# Tuning a helical minibinder against a DUF4145 domain

The target is a DUF4145 domain-containing protein from the Terrabacteria group of bacteria. The site is a mostly helical surface, where a strip of nonpolar side chains runs between charged and polar ones.

Target sequence: MDNDKPIPETLFEYPSEIDKISKEFKNIIIQSSNAEGLKFDHLAGIGYRKAIEFLVKDYLIKCKNEDETKISTQQLGQCISKIDDARINNLARAASWIGNDETHYVRKHVDKDVQDLKKFLHALTALVSLEISVHEANEFINKD

Starting binder, 79 residues: SLPRMIELSVQVLEALIEFLLESARETGNDEDYAEVEAIRRRVAELEAEGTEEAFRQLQREFDKLLAMVFRVLGIDPNQ

In silico complex, binder last:
Amino acid sequence: MDNDKPIPETLFEYPSEIDKISKEFKNIIIQSSNAEGLKFDHLAGIGYRKAIEFLVKDYLIKCKNEDETKISTQQLGQCISKIDDARINNLARAASWIGNDETHYVRKHVDKDVQDLKKFLHALTALVSLEISVHEANEFINKD
Amino acid sequence: SLPRMIELSVQVLEALIEFLLESARETGNDEDYAEVEAIRRRVAELEAEGTEEAFRQLQREFDKLLAMVFRVLGIDPNQ
Repeated sequence: MDNDKPIPETLFEYPSEIDKISKEFKNIIIQSSNAEGLKFDHLAGIGYRKAIEFLVKDYLIKCKNEDETKISTQQLGQCISKIDDARINNLARAASWIGNDETHYVRKHVDKDVQDLKKFLHALTALVSLEISVHEANEFINKD
Repeated sequence: SLPRMIELSVQVLEALIEFLLESARETGNDEDYAEVEAIRRRVAELEAEGTEEAFRQLQREFDKLLAMVFRVLGIDPNQ
């Protein structure tokens, strides 16, 4: 049953920890899932690629205390290079590579590309959520 | 909490495993398929164990899967 906002049939699900750091990620995921459900694979792909950018930028701003104005205006590649955690850095690089239009412009299987992108986006959201969970556990242990 | 950290770690690994298994099937790479399947079984065992040591070992499996992903994608380290 739908409420007064459309909920796509195949909503992309991600860990709730992400909602603590990014409203823009949530918004674009809903839009991208809706586009995918309507078989608008190019639009869905664009949306999921933008979701990577929101995730990386809001992670840097909210989890790593980077300056919002600076991060907001930087290219995604520069932002990824700022990520200190090697695993998050490498996964963000893989997700960004999969989503790069320049390397995939002549693709014949846009729906396959969207499914691959979603796998890496899912992995990236879980990994960022893991860092949030680890950070919260360390804060509890270190309280006086 | 440790249970949540293990759950999230497994979610990361399962997403990568799914990608790699599909890639191995598409290319007919039986060795990669068998290796990723072995990692999948190992991940299930570590999830069931549920200890701090199991969590640390999940990170080592993650490193293995990431290396395979970079190799499969042909990612230039300078990109």

The binder's first helix lies along the target's F120, A123, A126, L127 and L130, with salt bridges to E17, K112 and K119 toward its ends. Its third helix and the following loop reach the target's R87, N90, L91, R93, A94, W97 and I98.

All structures and binding effects here are computed predictions, not experimental measurements. Each variant is built on, and compared with, the best design so far, called the parent. Changes always refer to binder residues.

## 1. V12A

V12, in the middle of the first helix, packs against the target's A123, A126 and L127. With alanine here, the binder is predicted to bind more tightly, and this variant becomes the parent. A12 keeps A123 and L127 but lets go of A126. The shorter contact list does not explain the gain, though a smaller side chain may let the helices nest more comfortably.

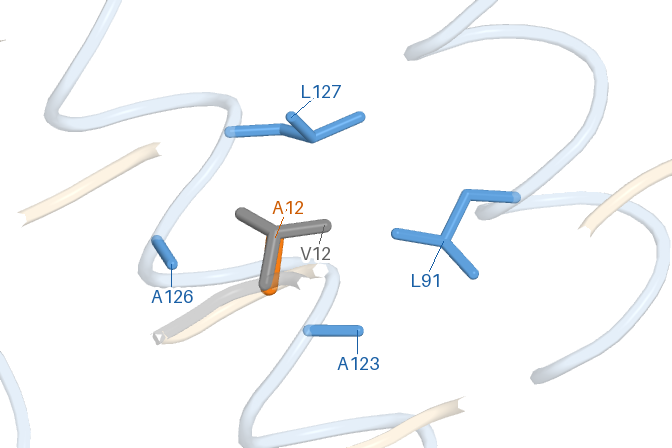
V12A beside the target's L91, A123, A126 and L127, with the old side chain gray, the new one orange and target residues blue. These views use one predicted model apiece and draw its polar contacts as dashes; the description keeps to bonds found in a majority of the models.

## 2. L73W

L73, at the end of the third helix, rests on the target's W97 and I98. Predicted affinity falls with tryptophan, so leucine stays. The indole keeps those partners and also reaches A94 and F120. Wider contact need not mean a better fit, and this large, rigid ring may be awkward to accommodate.

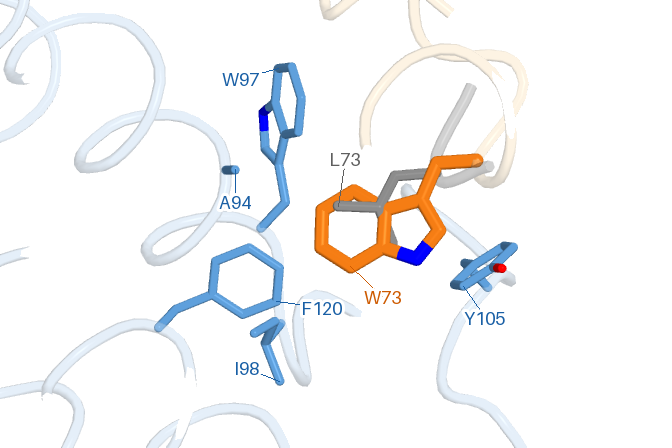
L73W with the target's A94, W97, I98, Y105 and F120.

## 3. M5L/F70Q/L73F

In the first helix, M5 touches the target's L130 and V134. In the third, F70 lies against N90 and R93, and L73 against W97 and I98. Predicted affinity is about the same, and the parent is kept.

L5 adds the target's S133, Q70 hydrogen-bonds to N90, and F73 extends to A94, Y105 and F120. Elsewhere, the binder's Q59 gains a hydrogen bond to the target's R87, while its D76 loses one to R93. Gains and losses may cancel, or each may matter little.

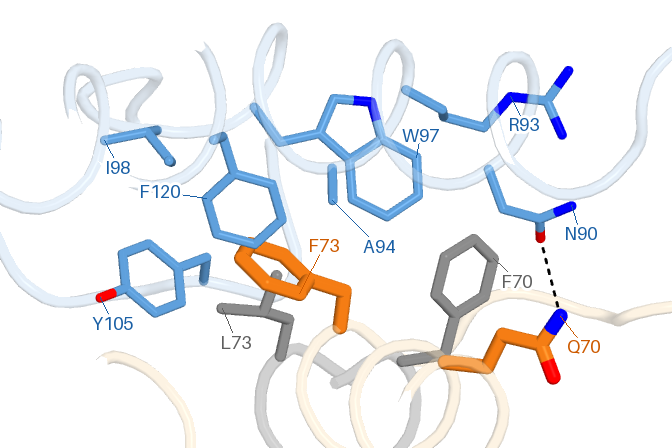
L73F and F70Q among the target's N90, R93, A94, W97, I98, Y105 and F120.

## 4. F70N

This change replaces only the ring of F70, which packs on the target's N90 and R93. Predicted binding is essentially unchanged, and the parent stands. N70 gives up that packing and hydrogen-bonds to N90, and the bond from the binder's Q59 to R87 appears again. Because these target neighbors are polar, an amide can plausibly serve as well as an aromatic ring.

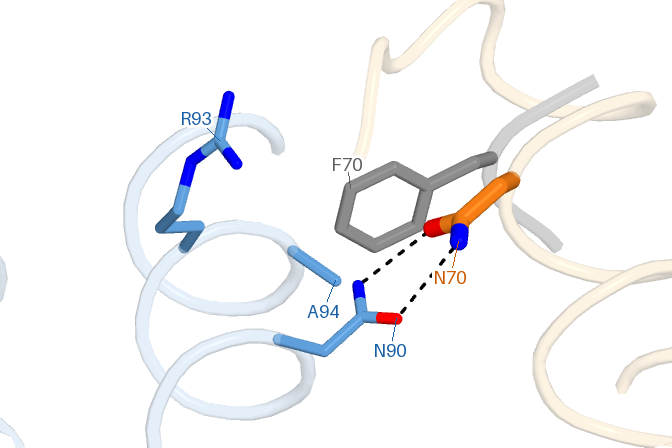
F70N next to the target's N90, R93 and A94.

## 5. L8N

L8, in the first helix, sits among the target's P15, S129 and L130. The asparagine variant is predicted to bind far more weakly and is set aside. N8 hydrogen-bonds to S129 and still touches L130, but loses P15. Burying an amide means stripping water from it, and the new bond probably cannot repay both that cost and the lost leucine packing.

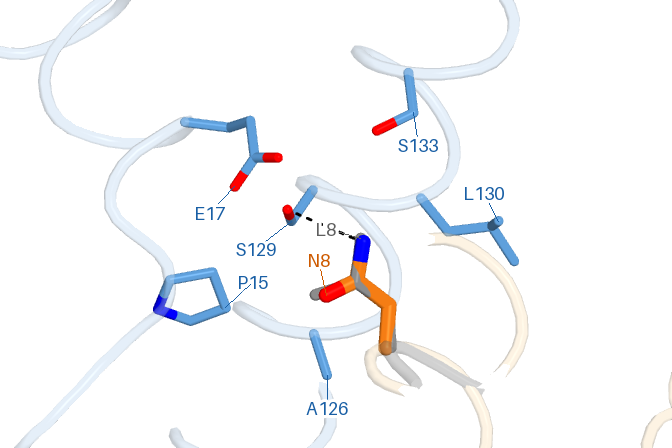
L8N with the target's P15, E17, A126, S129, L130 and S133.

## 6. Q11K/A15M/L73F

In the first helix, Q11 only grazes the target's P15 and A126, and A15 packs on A123. L73 meets W97 and I98. Predicted affinity falls, and none of these changes is kept.

K11 just brushes the target's A126, and M15 contacts K119 and H122 instead of A123, which the binder's L16 also loses. F73 reaches A94, Y105 and F120 but leaves W97. Methionine might crowd the first helix away from A123, although no change can be singled out.

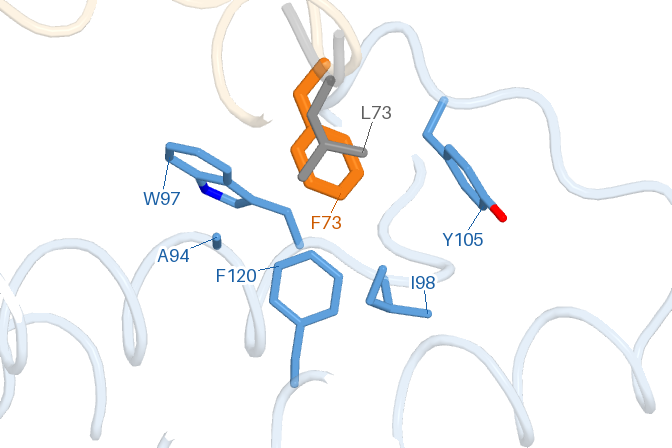
L73F beside the target's A94, W97, I98, Y105 and F120.

## 7. M5L/L8A/F70I

M5 and L8 together cover the target's L130 and its neighbors, while F70 leans on N90 and R93. Predicted affinity drops sharply, so the parent remains. The model cannot place this variant with confidence, leaving no new contacts to interpret. L8A is the likeliest cause, since alanine removes most of the leucine's packing surface, and M5L and other changes at 70 have appeared in neutral variants.

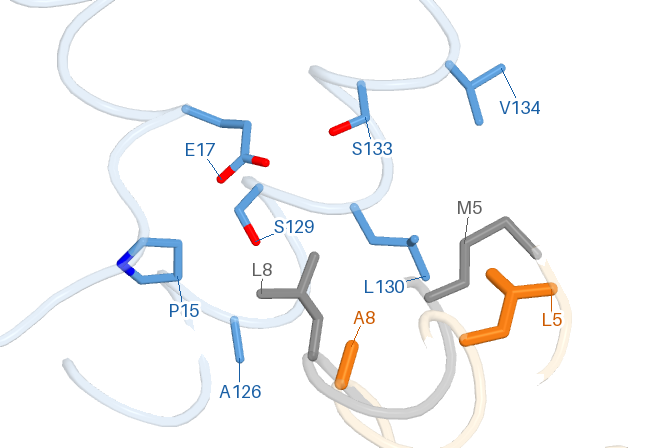
L8A and M5L near the target's P15, S129, L130, S133 and V134.

## 8. R4E/F70M/L73Q

R4, near the start of the first helix, forms a salt bridge with the target's E17. F70 packs on N90 and R93, and L73 on W97 and I98. This combination is predicted to bind much more weakly and is dropped.

E4 now puts a negative charge beside the target's E17, and M70 retains only N90. Q73 hydrogen-bonds to the backbone of A94 but abandons W97 and I98. Charge repulsion and lost nonpolar packing could both contribute.

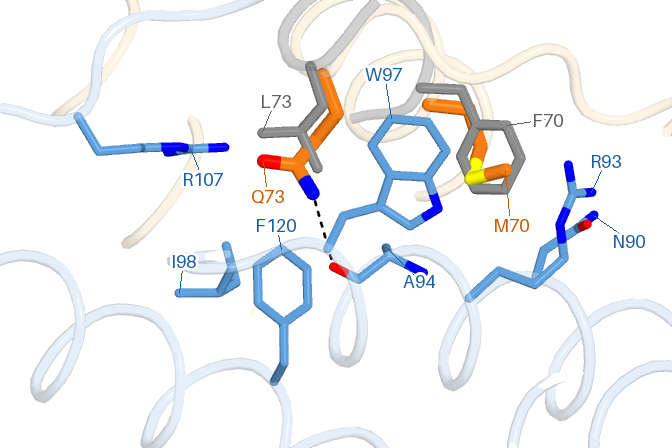
L73Q and F70M with the target's N90, R93, A94, W97 and I98.

## 9. R4L

Here R4, the salt-bridge partner of the target's E17, changes alone. With leucine, predicted affinity falls, and arginine is retained. L4 makes only glancing contact with E17 and S133. It brings no opposing charge, which suggests that simply losing the salt bridge has a cost.

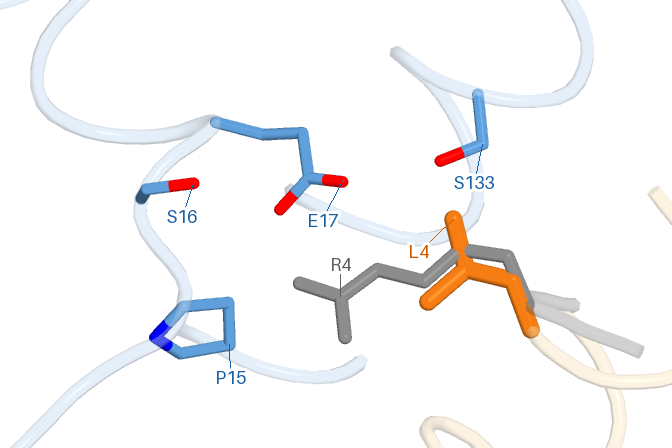
R4L beside the target's P15, S16, E17 and S133.

## 10. R4D

The same arginine, paired with the target's E17, now becomes a short acidic residue. The variant is predicted to bind more weakly than the parent, which stays. D4 holds no lasting contact with the target. Together with R4L, this suggests that position 4 benefits from both reach and positive charge.

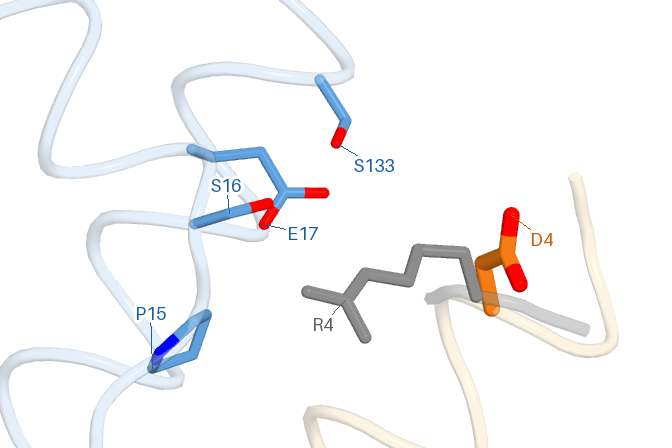
R4D near the target's P15, S16, E17 and S133.

## 11. L66V

L66, in the third helix, packs against the target's N90 and L91. Valine lowers predicted affinity and is not adopted. V66 still touches N90 but no longer L91, so leucine's extra length probably matters for reaching that nonpolar partner. Valine is also less favorable in a helix.

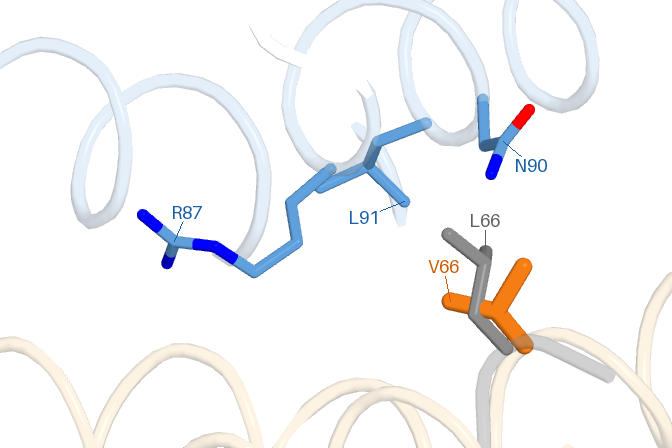
L66V with the target's R87, N90 and L91.

## 12. L8Y/A12H/A15Y

These positions line one face of the first helix. L8 meets the target's P15, S129 and L130, A12 meets A123 and L127, and A15 meets A123. Predicted affinity falls steeply, and the parent is unchanged. No reliable arrangement of the complex emerges. Rings on successive turns probably take more room than this close-fitting face offers, though their separate effects are unknown.

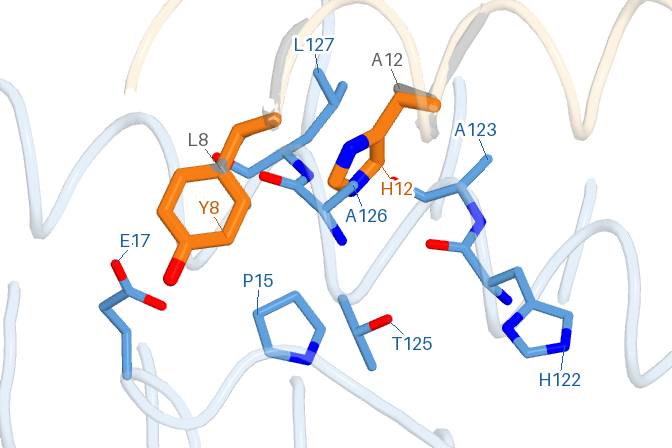
A12H and L8Y, overlaid on the parent's pose, with the target's P15, H122, A123, A126 and L127.

## 13. M5F/F62P/V69A

M5 contacts the target's L130 and V134. In the third helix, F62 packs on R87 and L127, and V69 on F120. This variant is predicted to bind more tightly and becomes the parent, carrying all three changes forward.

F5 spreads over the target's L130, S133 and V134, P62 keeps only R87, and A69 still touches F120. The binder's Q59 hydrogen-bonds to R87 as D63 loses its salt bridge there, and L66 also packs on R87. L73 trades packing on W97 for a backbone hydrogen bond.

The ring at 5 may cover its nonpolar patch better, while smaller residues at 62 and 69 may let the third helix resettle. Proline usually strains a helix, and nothing here shows that it helps alone. The gain belongs to the combination.

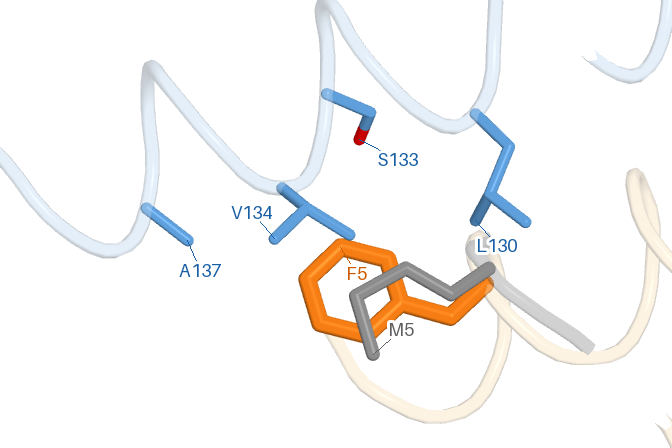
M5F against the target's L130, S133, V134 and A137.

## 14. L8K/E18R/Q59T

L8 packs among the target's P15, S129 and L130. Farther along the first helix, E18 lies against K119, while Q59 in the third hydrogen-bonds to R87. The variant is predicted to bind far more weakly and is discarded.

The binder adopts a different pose. K8 lies against the target's E17 and forms a salt bridge with E136, close to the like-charged K20. R18 skims E13, and T59 touches V134. A charge at the nonpolar position 8 and an arginine facing K119 could each disfavor the original placement.

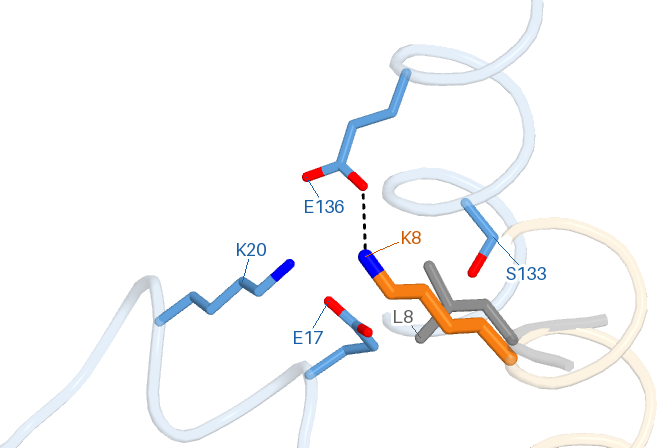
L8K with the target's E17, K20, S133 and E136, the parent binder being overlaid on the variant's pose.

## 15. A69R/I75L/Q79L

A69 touches the target's F120. In the terminal loop, I75 packs on A94 and W97, and Q79 hardly reaches R93. Predicted affinity falls a long way, so the parent is kept. The binder's placement is too uncertain to read contacts from. A long, charged arginine seems ill suited to the spot beside F120, but the loop changes may also contribute.

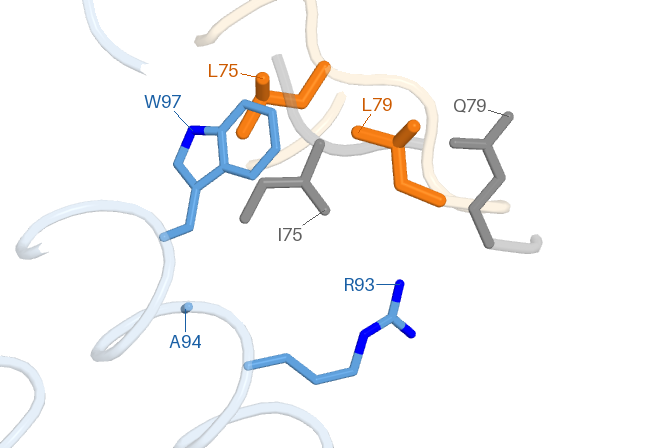
I75L and Q79L, overlaid on the parent's pose, near the target's R93, A94 and W97.

## 16. A15F/E18R/E26L

Along the first helix, A15 touches the target's A123, E18 lies against K119, and E26 forms a salt bridge with K112. Much weaker binding is predicted, and the changes are left behind. The model finds no convincing pose. Possible causes include crowding at A123, repulsion from K119 and loss of the K112 bridge.

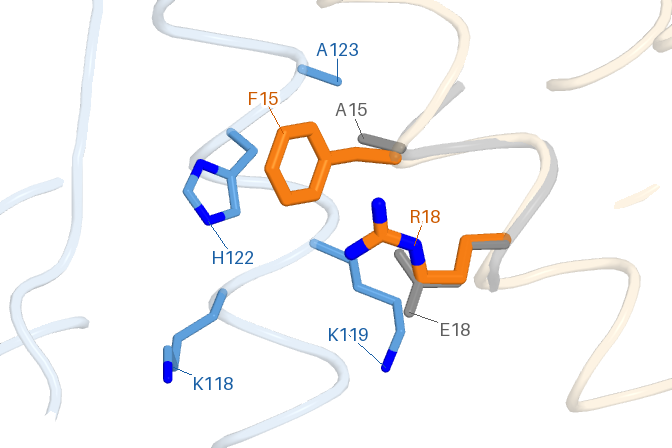
A15F and E18R, overlaid on the parent's pose, with the target's K118, K119, H122 and A123.

## 17. L8N/A15L/Q79R

L8 sits on the target's P15, S129 and L130, A15 on A123, and Q79 at the fringe of R93. Predicted affinity again drops far below that of the parent, which stays. The complex has no dependable modelled structure. L8N alone caused a large predicted loss in the earlier parent and may suffice here, so little can be concluded about the other changes.

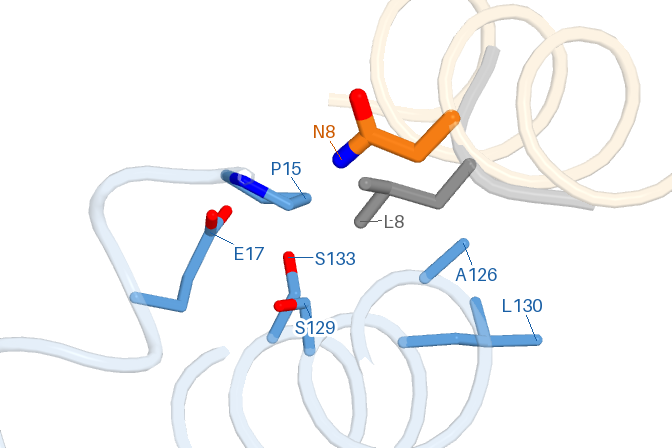
L8N, overlaid on the parent's pose, among the target's P15, A126, S129 and L130.

## 18. P62Q/A69M/Q79Y

P62 rests on the target's R87, A69 on F120, and Q79 lightly on R93. The variant is predicted to bind much more weakly and is not carried forward. Without a trustworthy pose, the cause is unclear. Enlarging positions 62 and 69 may undo the third helix's fit, although the tyrosine cannot be ruled out.

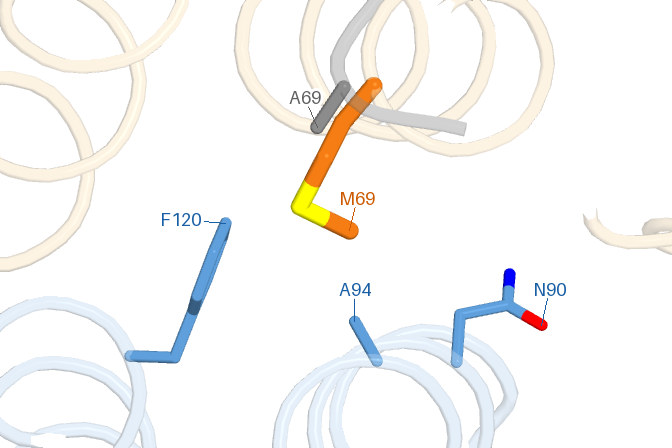
A69M near the target's N90, A94 and F120.

## 19. L8I/E26W/L66F

L8 packs on the target's P15, S129 and L130, E26 pairs with K112, and L66 contacts R87, N90 and L91. Predicted affinity falls heavily, and the parent holds. The binder cannot be confidently positioned. Both leucine replacements are nonpolar but differently shaped, which may disturb packing, while E26W removes the charge that pairs with K112.

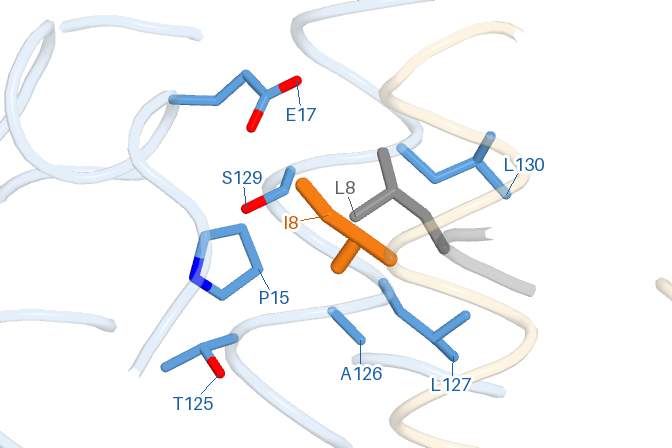
L8I, overlaid on the parent's pose, with the target's P15, A126, L127, S129 and L130.

## What the predictions favor

The best design overall is variant 13, which carries M5F/V12A/F62P/V69A. It is predicted to bind far more tightly than the starting binder, and its interface is modelled with confidence.

Final sequence: SLPRFIELSVQALEALIEFLLESARETGNDEDYAEVEAIRRRVAELEAEGTEEAFRQLQREPDKLLAMAFRVLGIDPNQ

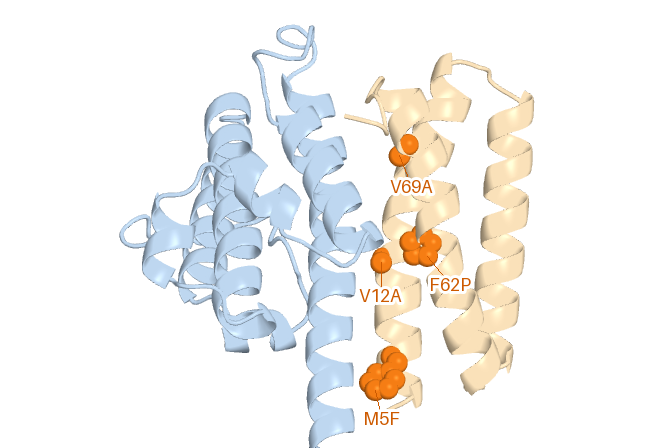
The final complex, with the target pale blue, the binder pale orange and side chains that differ from the start as orange spheres.

On the first helix, the predictions favor leucine at 8, against the target's P15, S129 and L130. Every variant replacing it fares far worse, though only L8N is tested alone. Alanine suits position 12, facing A123 and L127. Alanine also looks safest at 15, and phenylalanine fits at 5, on evidence from combined changes. The binder's L16 and F19 cover the target's F120 but are never varied.

Around this nonpolar core, complementary charges appear useful. The clearest case is the binder's R4 with the target's E17. Keeping the binder's E18 and E22 near K119, and E26 near K112, is sensible but less well supported.

On the third helix, the predictions favor leucine at 66 to reach the target's L91, and leucine over tryptophan at 73, near I98 and F120. Small residues at 62 and 69 have support only as part of a combination, while position 70 accepts either phenylalanine or a polar amide beside N90.

The features to avoid are a polar or charged side chain at 8, loss of the positive charge at 4, a shortened side chain at 66 and, more tentatively, bulk at 12, 15 or 69. In these models, the target favors a close nonpolar fit bordered by matching charges, and extra contacts alone do not ensure tighter binding.